Mutating a nanobody against a MarR family regulator

A tyrosine on one strand of the target offers a binder both a ring to lean on and a hydroxyl to hydrogen bond with. It belongs to an EPS-associated transcriptional regulator of the MarR family, from Sphingomonadales.

Target sequence: MVSDKIAQQRDDVHFRVLRLLEARPDASQREIAEELGVSLGAINFCVKALIDKGHIKLANFKASKNKLGYVYVLTPEGIGHRAQLAAGFIKRKMAEFEAIQAELEQLRGEFDEDQAGLARE

Starting nanobody, numbered sequentially rather than by an antibody scheme: QVQLVESGGGLVQPGRSLRLSCAASGYDISILPMAWYRQAPGKQRELVASIDTDGDTDYADSVKGRFTISRDNGKNTVYLQMNSLKPEDTAVYYCNVDNTDYWGQGTQVTVSS

Here is the predicted structure of the unmutated complex.
Amino acid sequence: MVSDKIAQQRDDVHFRVLRLLEARPDASQREIAEELGVSLGAINFCVKALIDKGHIKLANFKASKNKLGYVYVLTPEGIGHRAQLAAGFIKRKMAEFEAIQAELEQLRGEFDEDQAGLARE
Amino acid sequence: QVQLVESGGGLVQPGRSLRLSCAASGYDISILPMAWYRQAPGKQRELVASIDTDGDTDYADSVKGRFTISRDNGKNTVYLQMNSLKPEDTAVYYCNVDNTDYWGQGTQVTVSS
Repeated sequence: MVSDKIAQQRDDVHFRVLRLLEARPDASQREIAEELGVSLGAINFCVKALIDKGHIKLANFKASKNKLGYVYVLTPEGIGHRAQLAAGFIKRKMAEFEAIQAELEQLRGEFDEDQAGLARE
Repeated sequence: QVQLVESGGGLVQPGRSLRLSCAASGYDISILPMAWYRQAPGKQRELVASIDTDGDTDYADSVKGRFTISRDNGKNTVYLQMNSLKPEDTAVYYCNVDNTDYWGQGTQVTVSS
């Protein structure tokens, strides 16, 4: 169903965001969007959903006298959710890899036949 | 498209009040820290007031008791109420979301007699 593909895409973005924030908890939403190649609005929606579900939270701090800062903290529930999403993410990426590999094998064969035709002269 | 628009500045006499607005479009600012900064000519941009995602506020010592930051999540807008304005409050005021390096045009506040 088309709705399953949308949910899988959402889950993949959620996984990538959780994984990124575990490594770089001080990333801004714009930095997350740039790194993942996803729009700022989509990242904002994703982060809001993760906060609402209790998978991440913000920890506010004063970065300097004149600067407010914050970090994202994965909750135990968020760590578990990232783990649950990992299997589906890997499965979809393996399927993508296999599809790309099959396409490249087909194109390589076409290229080899074209080169053989050029060489007969 | 994500946008922030500052407004509400002007020329006022000492002791008067102004209310600045920062309206956001293209994303929900309710889950982001918000701050007002100001920059006077020849000076560094400085933090004036901040509000975190829990609604906790903080203020520069120079404005405590005179300025109030607030948020209206229904309008996706943050405000700065500035009371008892002084000549030293003269500056361009900027709204900042998520501690970004991107700054708008700001809104000019001029306090003089």

That tyrosine, target Tyr70, initially meets the binder's CDR1 and CDR3 loops. Each variant mutates the working design, the best binder so far. All structures and binding outcomes here are predictions, with no experiments behind them.

When Leu32Ile and Asp54Thr enter the starting design, predicted binding declines. In CDR1, residue 32 trades target Gln29 for Tyr70, while in CDR2, residue 54 loses a faint contact with target Asn60. Either could be responsible, and neither is kept.

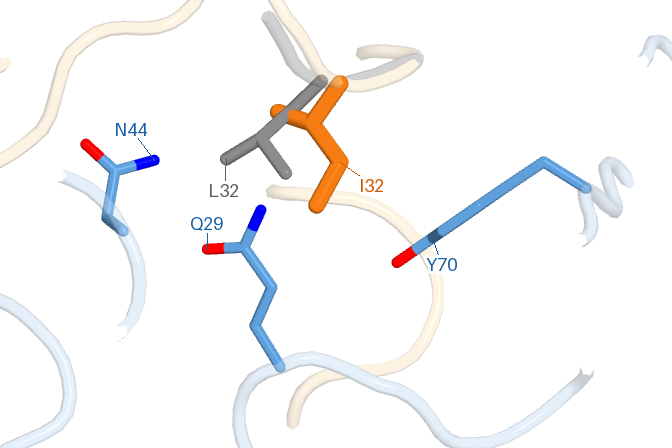
Leu32Ile near target Gln29, Asn44 and Tyr70, with the old side chain gray, the new one orange and target residues blue. These views use one predicted model apiece and draw its polar contacts as dashes; only those that persist from model to model count as bonds in the text.

Asp58Lys with Tyr102Val pushes predicted binding downward. CDR2 loses its salt bridge to target Lys62 and puts a like charge in its place, a plausible cost. In CDR3, the valine only grazes target Arg30 and Leu40.

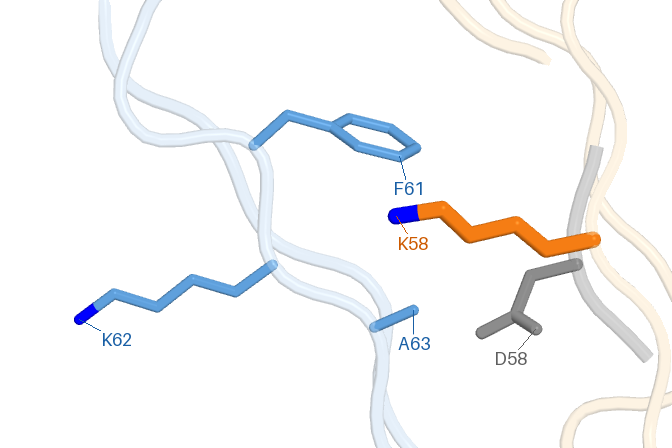
Asp58Lys near target Phe61, Lys62 and Ala63.

Asn99Ser leaves the modelled hold about as it was, and is not adopted. The CDR3 asparagine rests against target Lys67, whereas serine just brushes Lys67 and Leu68, suggesting that this packing is worth little.

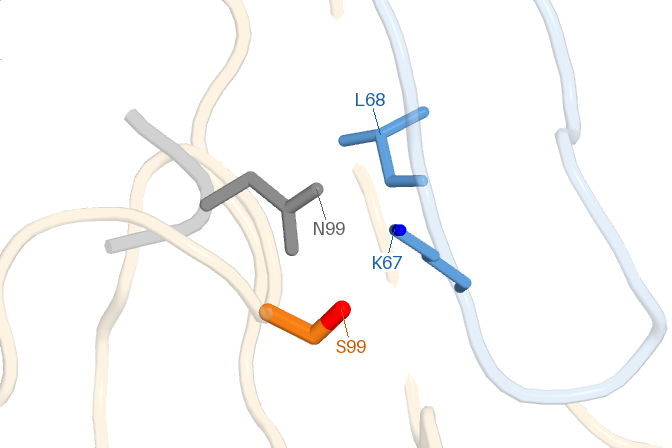
Asn99Ser beside target Lys67 and Leu68.

Versus the working design, Pro33Thr with Tyr102Ile is predicted to bind worse. Proline in CDR1 lies against target Leu68 and Tyr70, but threonine keeps only Leu68. The isoleucine finds target Leu40, while binder Asp28 loses its salt bridge to target Lys48.

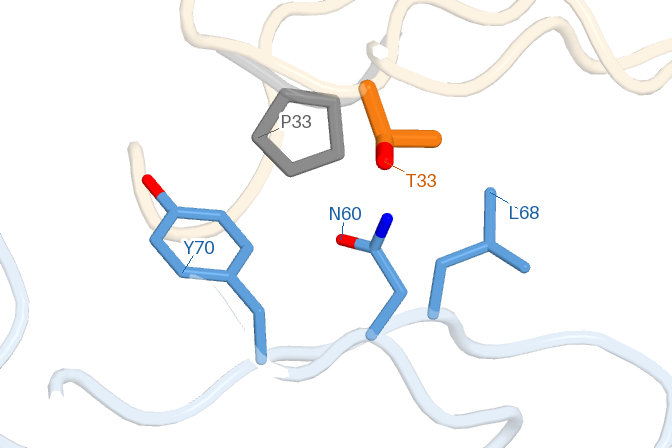
Pro33Thr near target Asn60, Leu68 and Tyr70.

When Ser50Asp and Asn99Asp are introduced, computed binding holds steady. The new carboxylates, in CDR2 and CDR3, form salt bridges with target Lys62 and Arg30 respectively. The cost of pulling charges out of water may cancel the gain. The starting design stays.

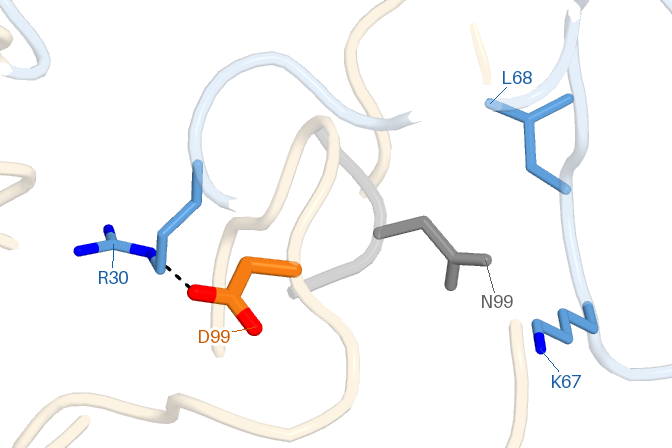
Asn99Asp with target Arg30, Lys67 and Leu68.

Asp28Thr with Ile31Phe pushes predicted binding upward, and both CDR1 mutations are kept. Threonine retains the backbone hydrogen bond to target Asn44 and replaces the Lys48 salt bridge with packing. Phenylalanine covers target Val47, Lys48 and Ile51, as isoleucine does, and also reaches Asn44. A broad ring may suit this partly hydrophobic helix face, though neither mutation is tested alone.

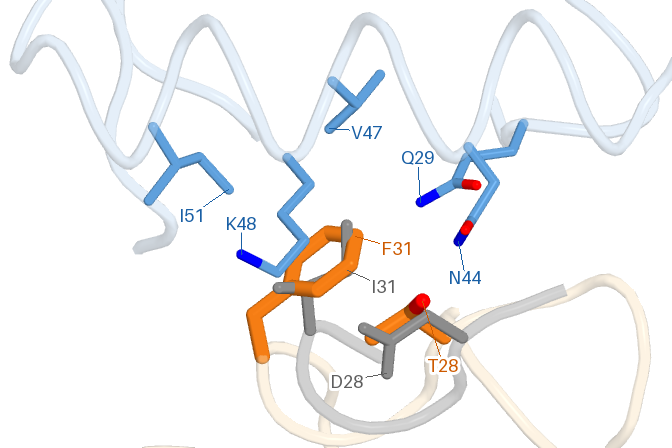
Ile31Phe and Asp28Thr with target Asn44, Val47, Lys48 and Ile51.

Pro33Leu with Tyr102Met leaves the modelled hold tighter, and both carry forward. Residue 33 moves from target Tyr70 to Asn60 and Leu68, while residue 102 gives up target Arg30 without finding a steady partner. The benefit may be indirect: binder Asn99 now pairs backbone to backbone with target Gln29, and framework Leu47 gains a backbone hydrogen bond to target Asn66.

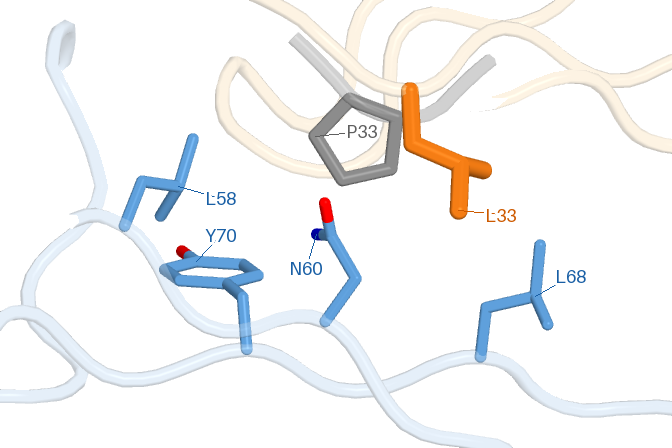
Pro33Leu among target Leu58, Asn60, Leu68 and Tyr70.

Versus this working design, Phe31Val with Asp98Tyr is predicted to bind far worse. The variant cannot be placed reliably, so its contacts are unknown. Valine may cover too little of the target helix, or tyrosine may be too bulky where the CDR3 aspartate meets target Leu68.

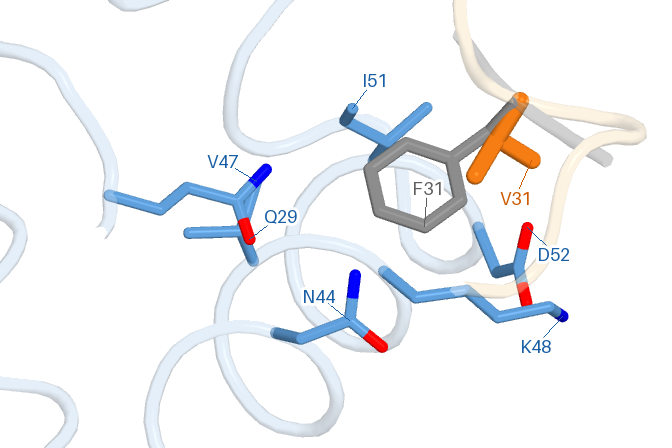
Phe31Val, laid onto the earlier design's pose, with target Asn44, Val47, Lys48 and Ile51.

When Tyr27Asp is introduced, predicted binding falls sharply, and no trustworthy pose emerges. The CDR1 tyrosine lies against target Asn44. A short, charged side chain probably cannot replace that packing, or any support the ring gives its own loop.

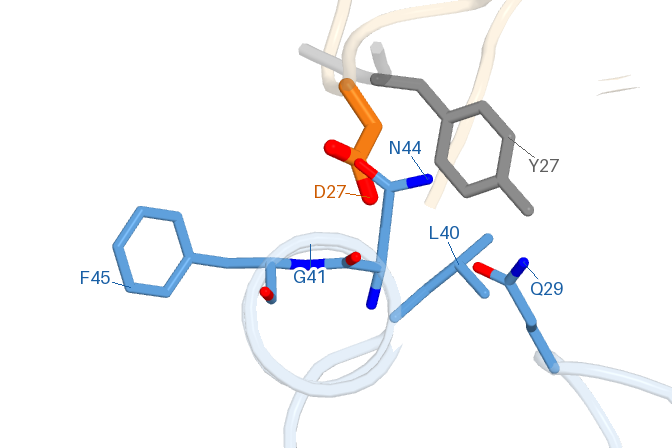
Tyr27Asp, laid onto the earlier design's pose, with target Gln29, Leu40 and Asn44.

Gly26Ser pushes computed binding steeply downward. The glycine only skims target Gly41, and serine has no lasting contact. Elsewhere, binder Leu47 loses its bond to target Asn66, and binder Asn99 leaves target Leu58. Local contacts do not explain so large a drop; perhaps CDR1 needs a backbone shape that glycine allows.

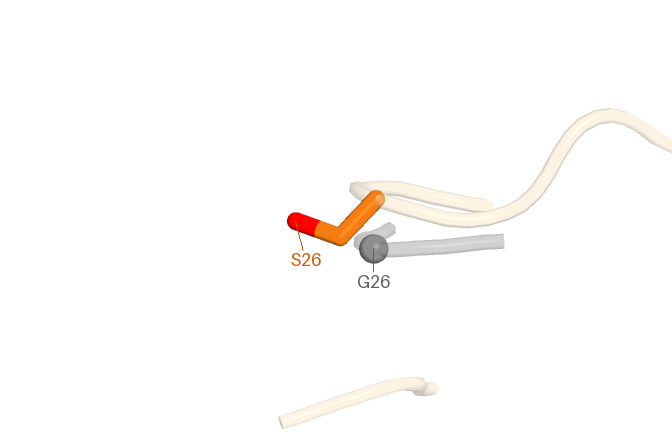
Gly26Ser, with no target residue close enough to draw.

Leu32Gly with Asp98Thr leaves the expected hold far looser, with no dependable pose. The leucine makes only light contact with target Gln29, Asn44 and Leu58, so glycine might act by slackening CDR1. Alternatively, branched threonine may fit poorly beside target Leu68.

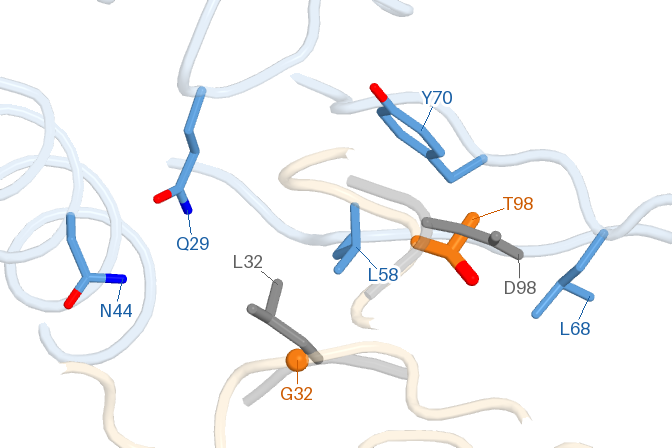
Asp98Thr and Leu32Gly with target Gln29, Asn44, Leu58, Leu68 and Tyr70.

Versus the working design, Ser50Val with Asn99Tyr is predicted to bind worse. Both new side chains settle against target Leu68, and the pose shifts. Residue 99 gains a hydrogen bond to that leucine's backbone but abandons target Gln29, Leu58 and Tyr70, apparently a poor exchange.

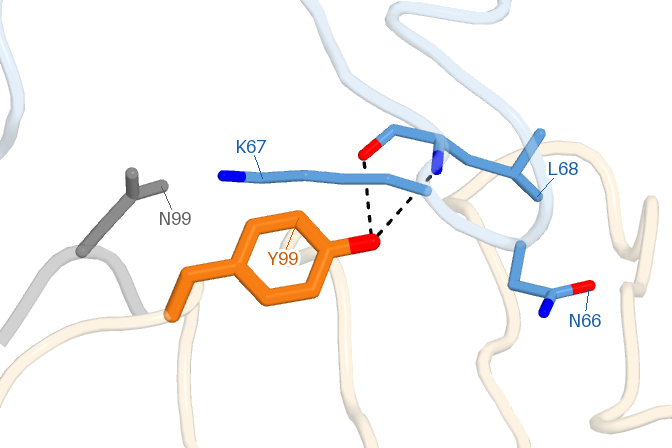
Asn99Tyr near target Asn66, Lys67 and Leu68, with the old binder laid onto the new pose.

When Tyr27Arg and Leu33Ile are introduced, predicted binding drops heavily and the pose becomes uncertain. Arginine puts a positive charge where the ring meets target Asn44, at an already basic site. Isoleucine branches closer to the backbone than leucine and may fit less well against target Asn60 and Leu68.

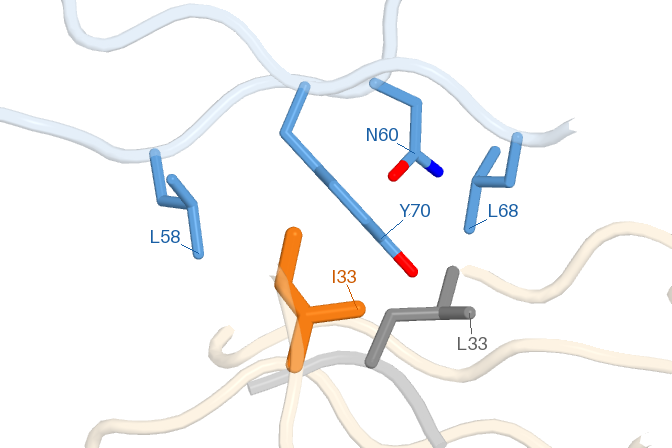
Leu33Ile with target Leu58, Asn60, Leu68 and Tyr70.

Tyr27Leu with Asn99Ser moves predicted binding upward, and both join the working design. Leucine preserves the packing against target Asn44, so a ring seems unnecessary there. Serine keeps the backbone pairing with target Gln29 and the contacts with Leu58 and Tyr70. The gain may come from its neighbours, as binder Asp98 now hydrogen bonds to target Asn60, and the backbone of binder Asp101 to target Arg30.

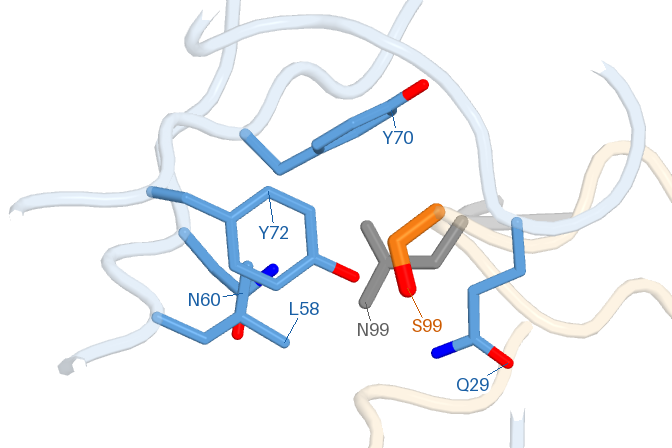
Asn99Ser with target Gln29, Leu58, Asn60 and Tyr70.

Phe31Ser leaves the modelled hold far looser, without a credible pose. This single mutation isolates the ring that spans target Asn44, Val47, Lys48 and Ile51. Small, polar serine presumably leaves that surface uncovered.

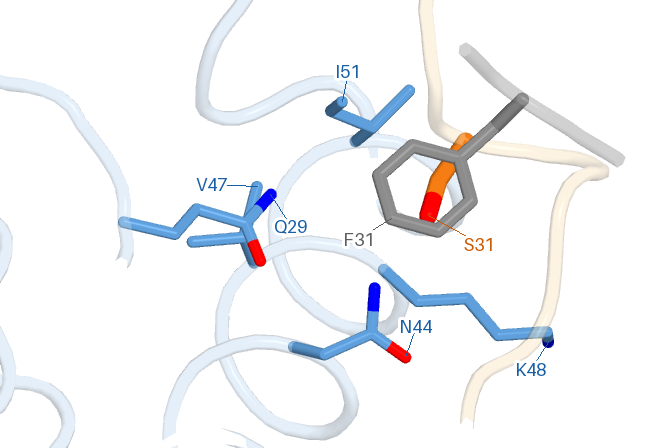
Phe31Ser with target Asn44, Val47, Lys48 and Ile51.

Versus the working design, Leu33His with Ser50Tyr is predicted to bind far worse. Histidine adds a hydrogen bond to target Asn60, where leucine simply packs, and tyrosine lies against target Lys62 and Leu68. However, CDR3 loses its hydrogen bonds to target Asn60 and Arg30, so the larger side chains may be displacing that loop.

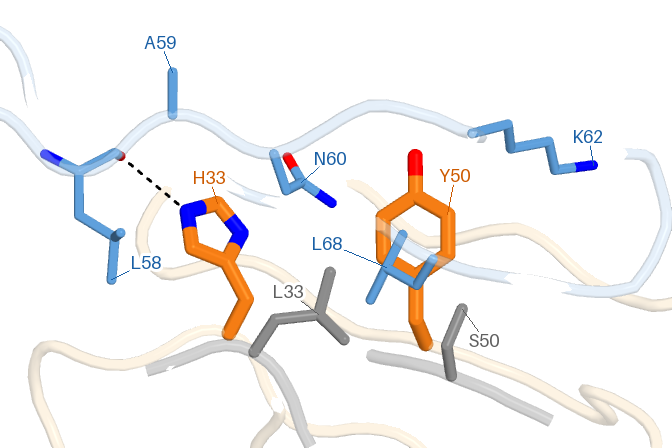
Leu33His and Ser50Tyr with target Asn60, Lys62 and Leu68.

When Asp98Asn is introduced, predicted binding improves, and the mutation is kept. Asparagine maintains the hydrogen bond to target Asn60 and adds one to the backbone of target Gly69, probably because an amide can donate where a carboxylate cannot. Binder Asp101 also gains a salt bridge with target Arg30.

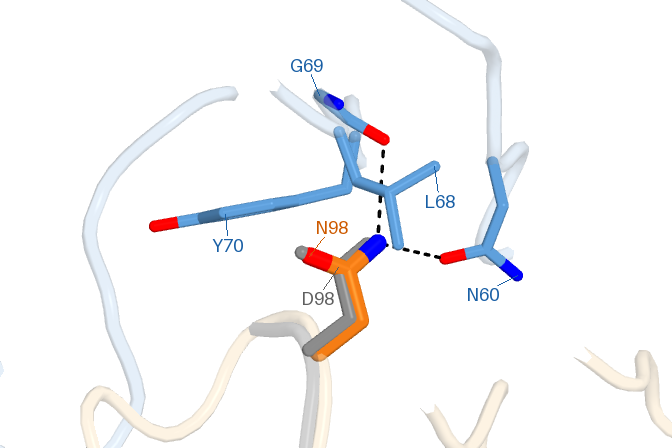
Asp98Asn with target Asn60, Leu68, Gly69 and Tyr70.

The best design overall carries Tyr27Leu, Asp28Thr, Ile31Phe, Pro33Leu, Asp98Asn, Asn99Ser and Tyr102Met. It is predicted to bind far better than the start, and its interface is modelled with confidence.

Final sequence: QVQLVESGGGLVQPGRSLRLSCAASGLTISFLLMAWYRQAPGKQRELVASIDTDGDTDYADSVKGRFTISRDNGKNTVYLQMNSLKPEDTAVYYCNVNSTDMWGQGTQVTVSS

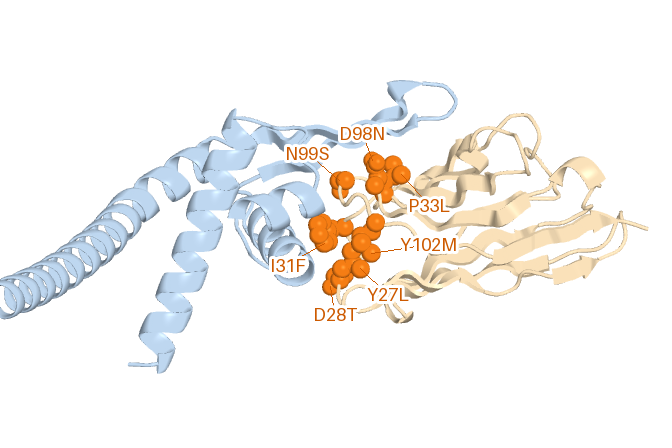
The final complex, with the target pale blue, the binder pale orange and side chains that differ from the start as orange spheres.

Against this target, the predictions favor hydrophobic cover from CDR1. Binder Phe31 spans the target helix from Asn44 to Ile51, binder Leu27 meets target Asn44, and binder Leu33 rests on target Asn60. Binder position 28 supplies a backbone hydrogen bond and seems not to need a charge.

In CDR3, they favor compact polar residues: an amide at 98 for target Asn60 and Gly69, small side chains at 99 and 100 whose backbones pair with target Gln29 and Arg30, and an acid at 101 for that arginine. Around these, binder Asp58 pairs with target Lys62, framework Leu47 meets target Asn66 and Leu68, and binder Val2 and Met102 cover target Leu40.

The clearest things to avoid in the binder are serine at 26 or 31 and a charge at 27. Paired mutations also caution, less directly, against lysine at 58, glycine at 32, polar residues at 33 and tyrosine at 50, 98 or 99. Extra salt bridges alone bring no predicted gain.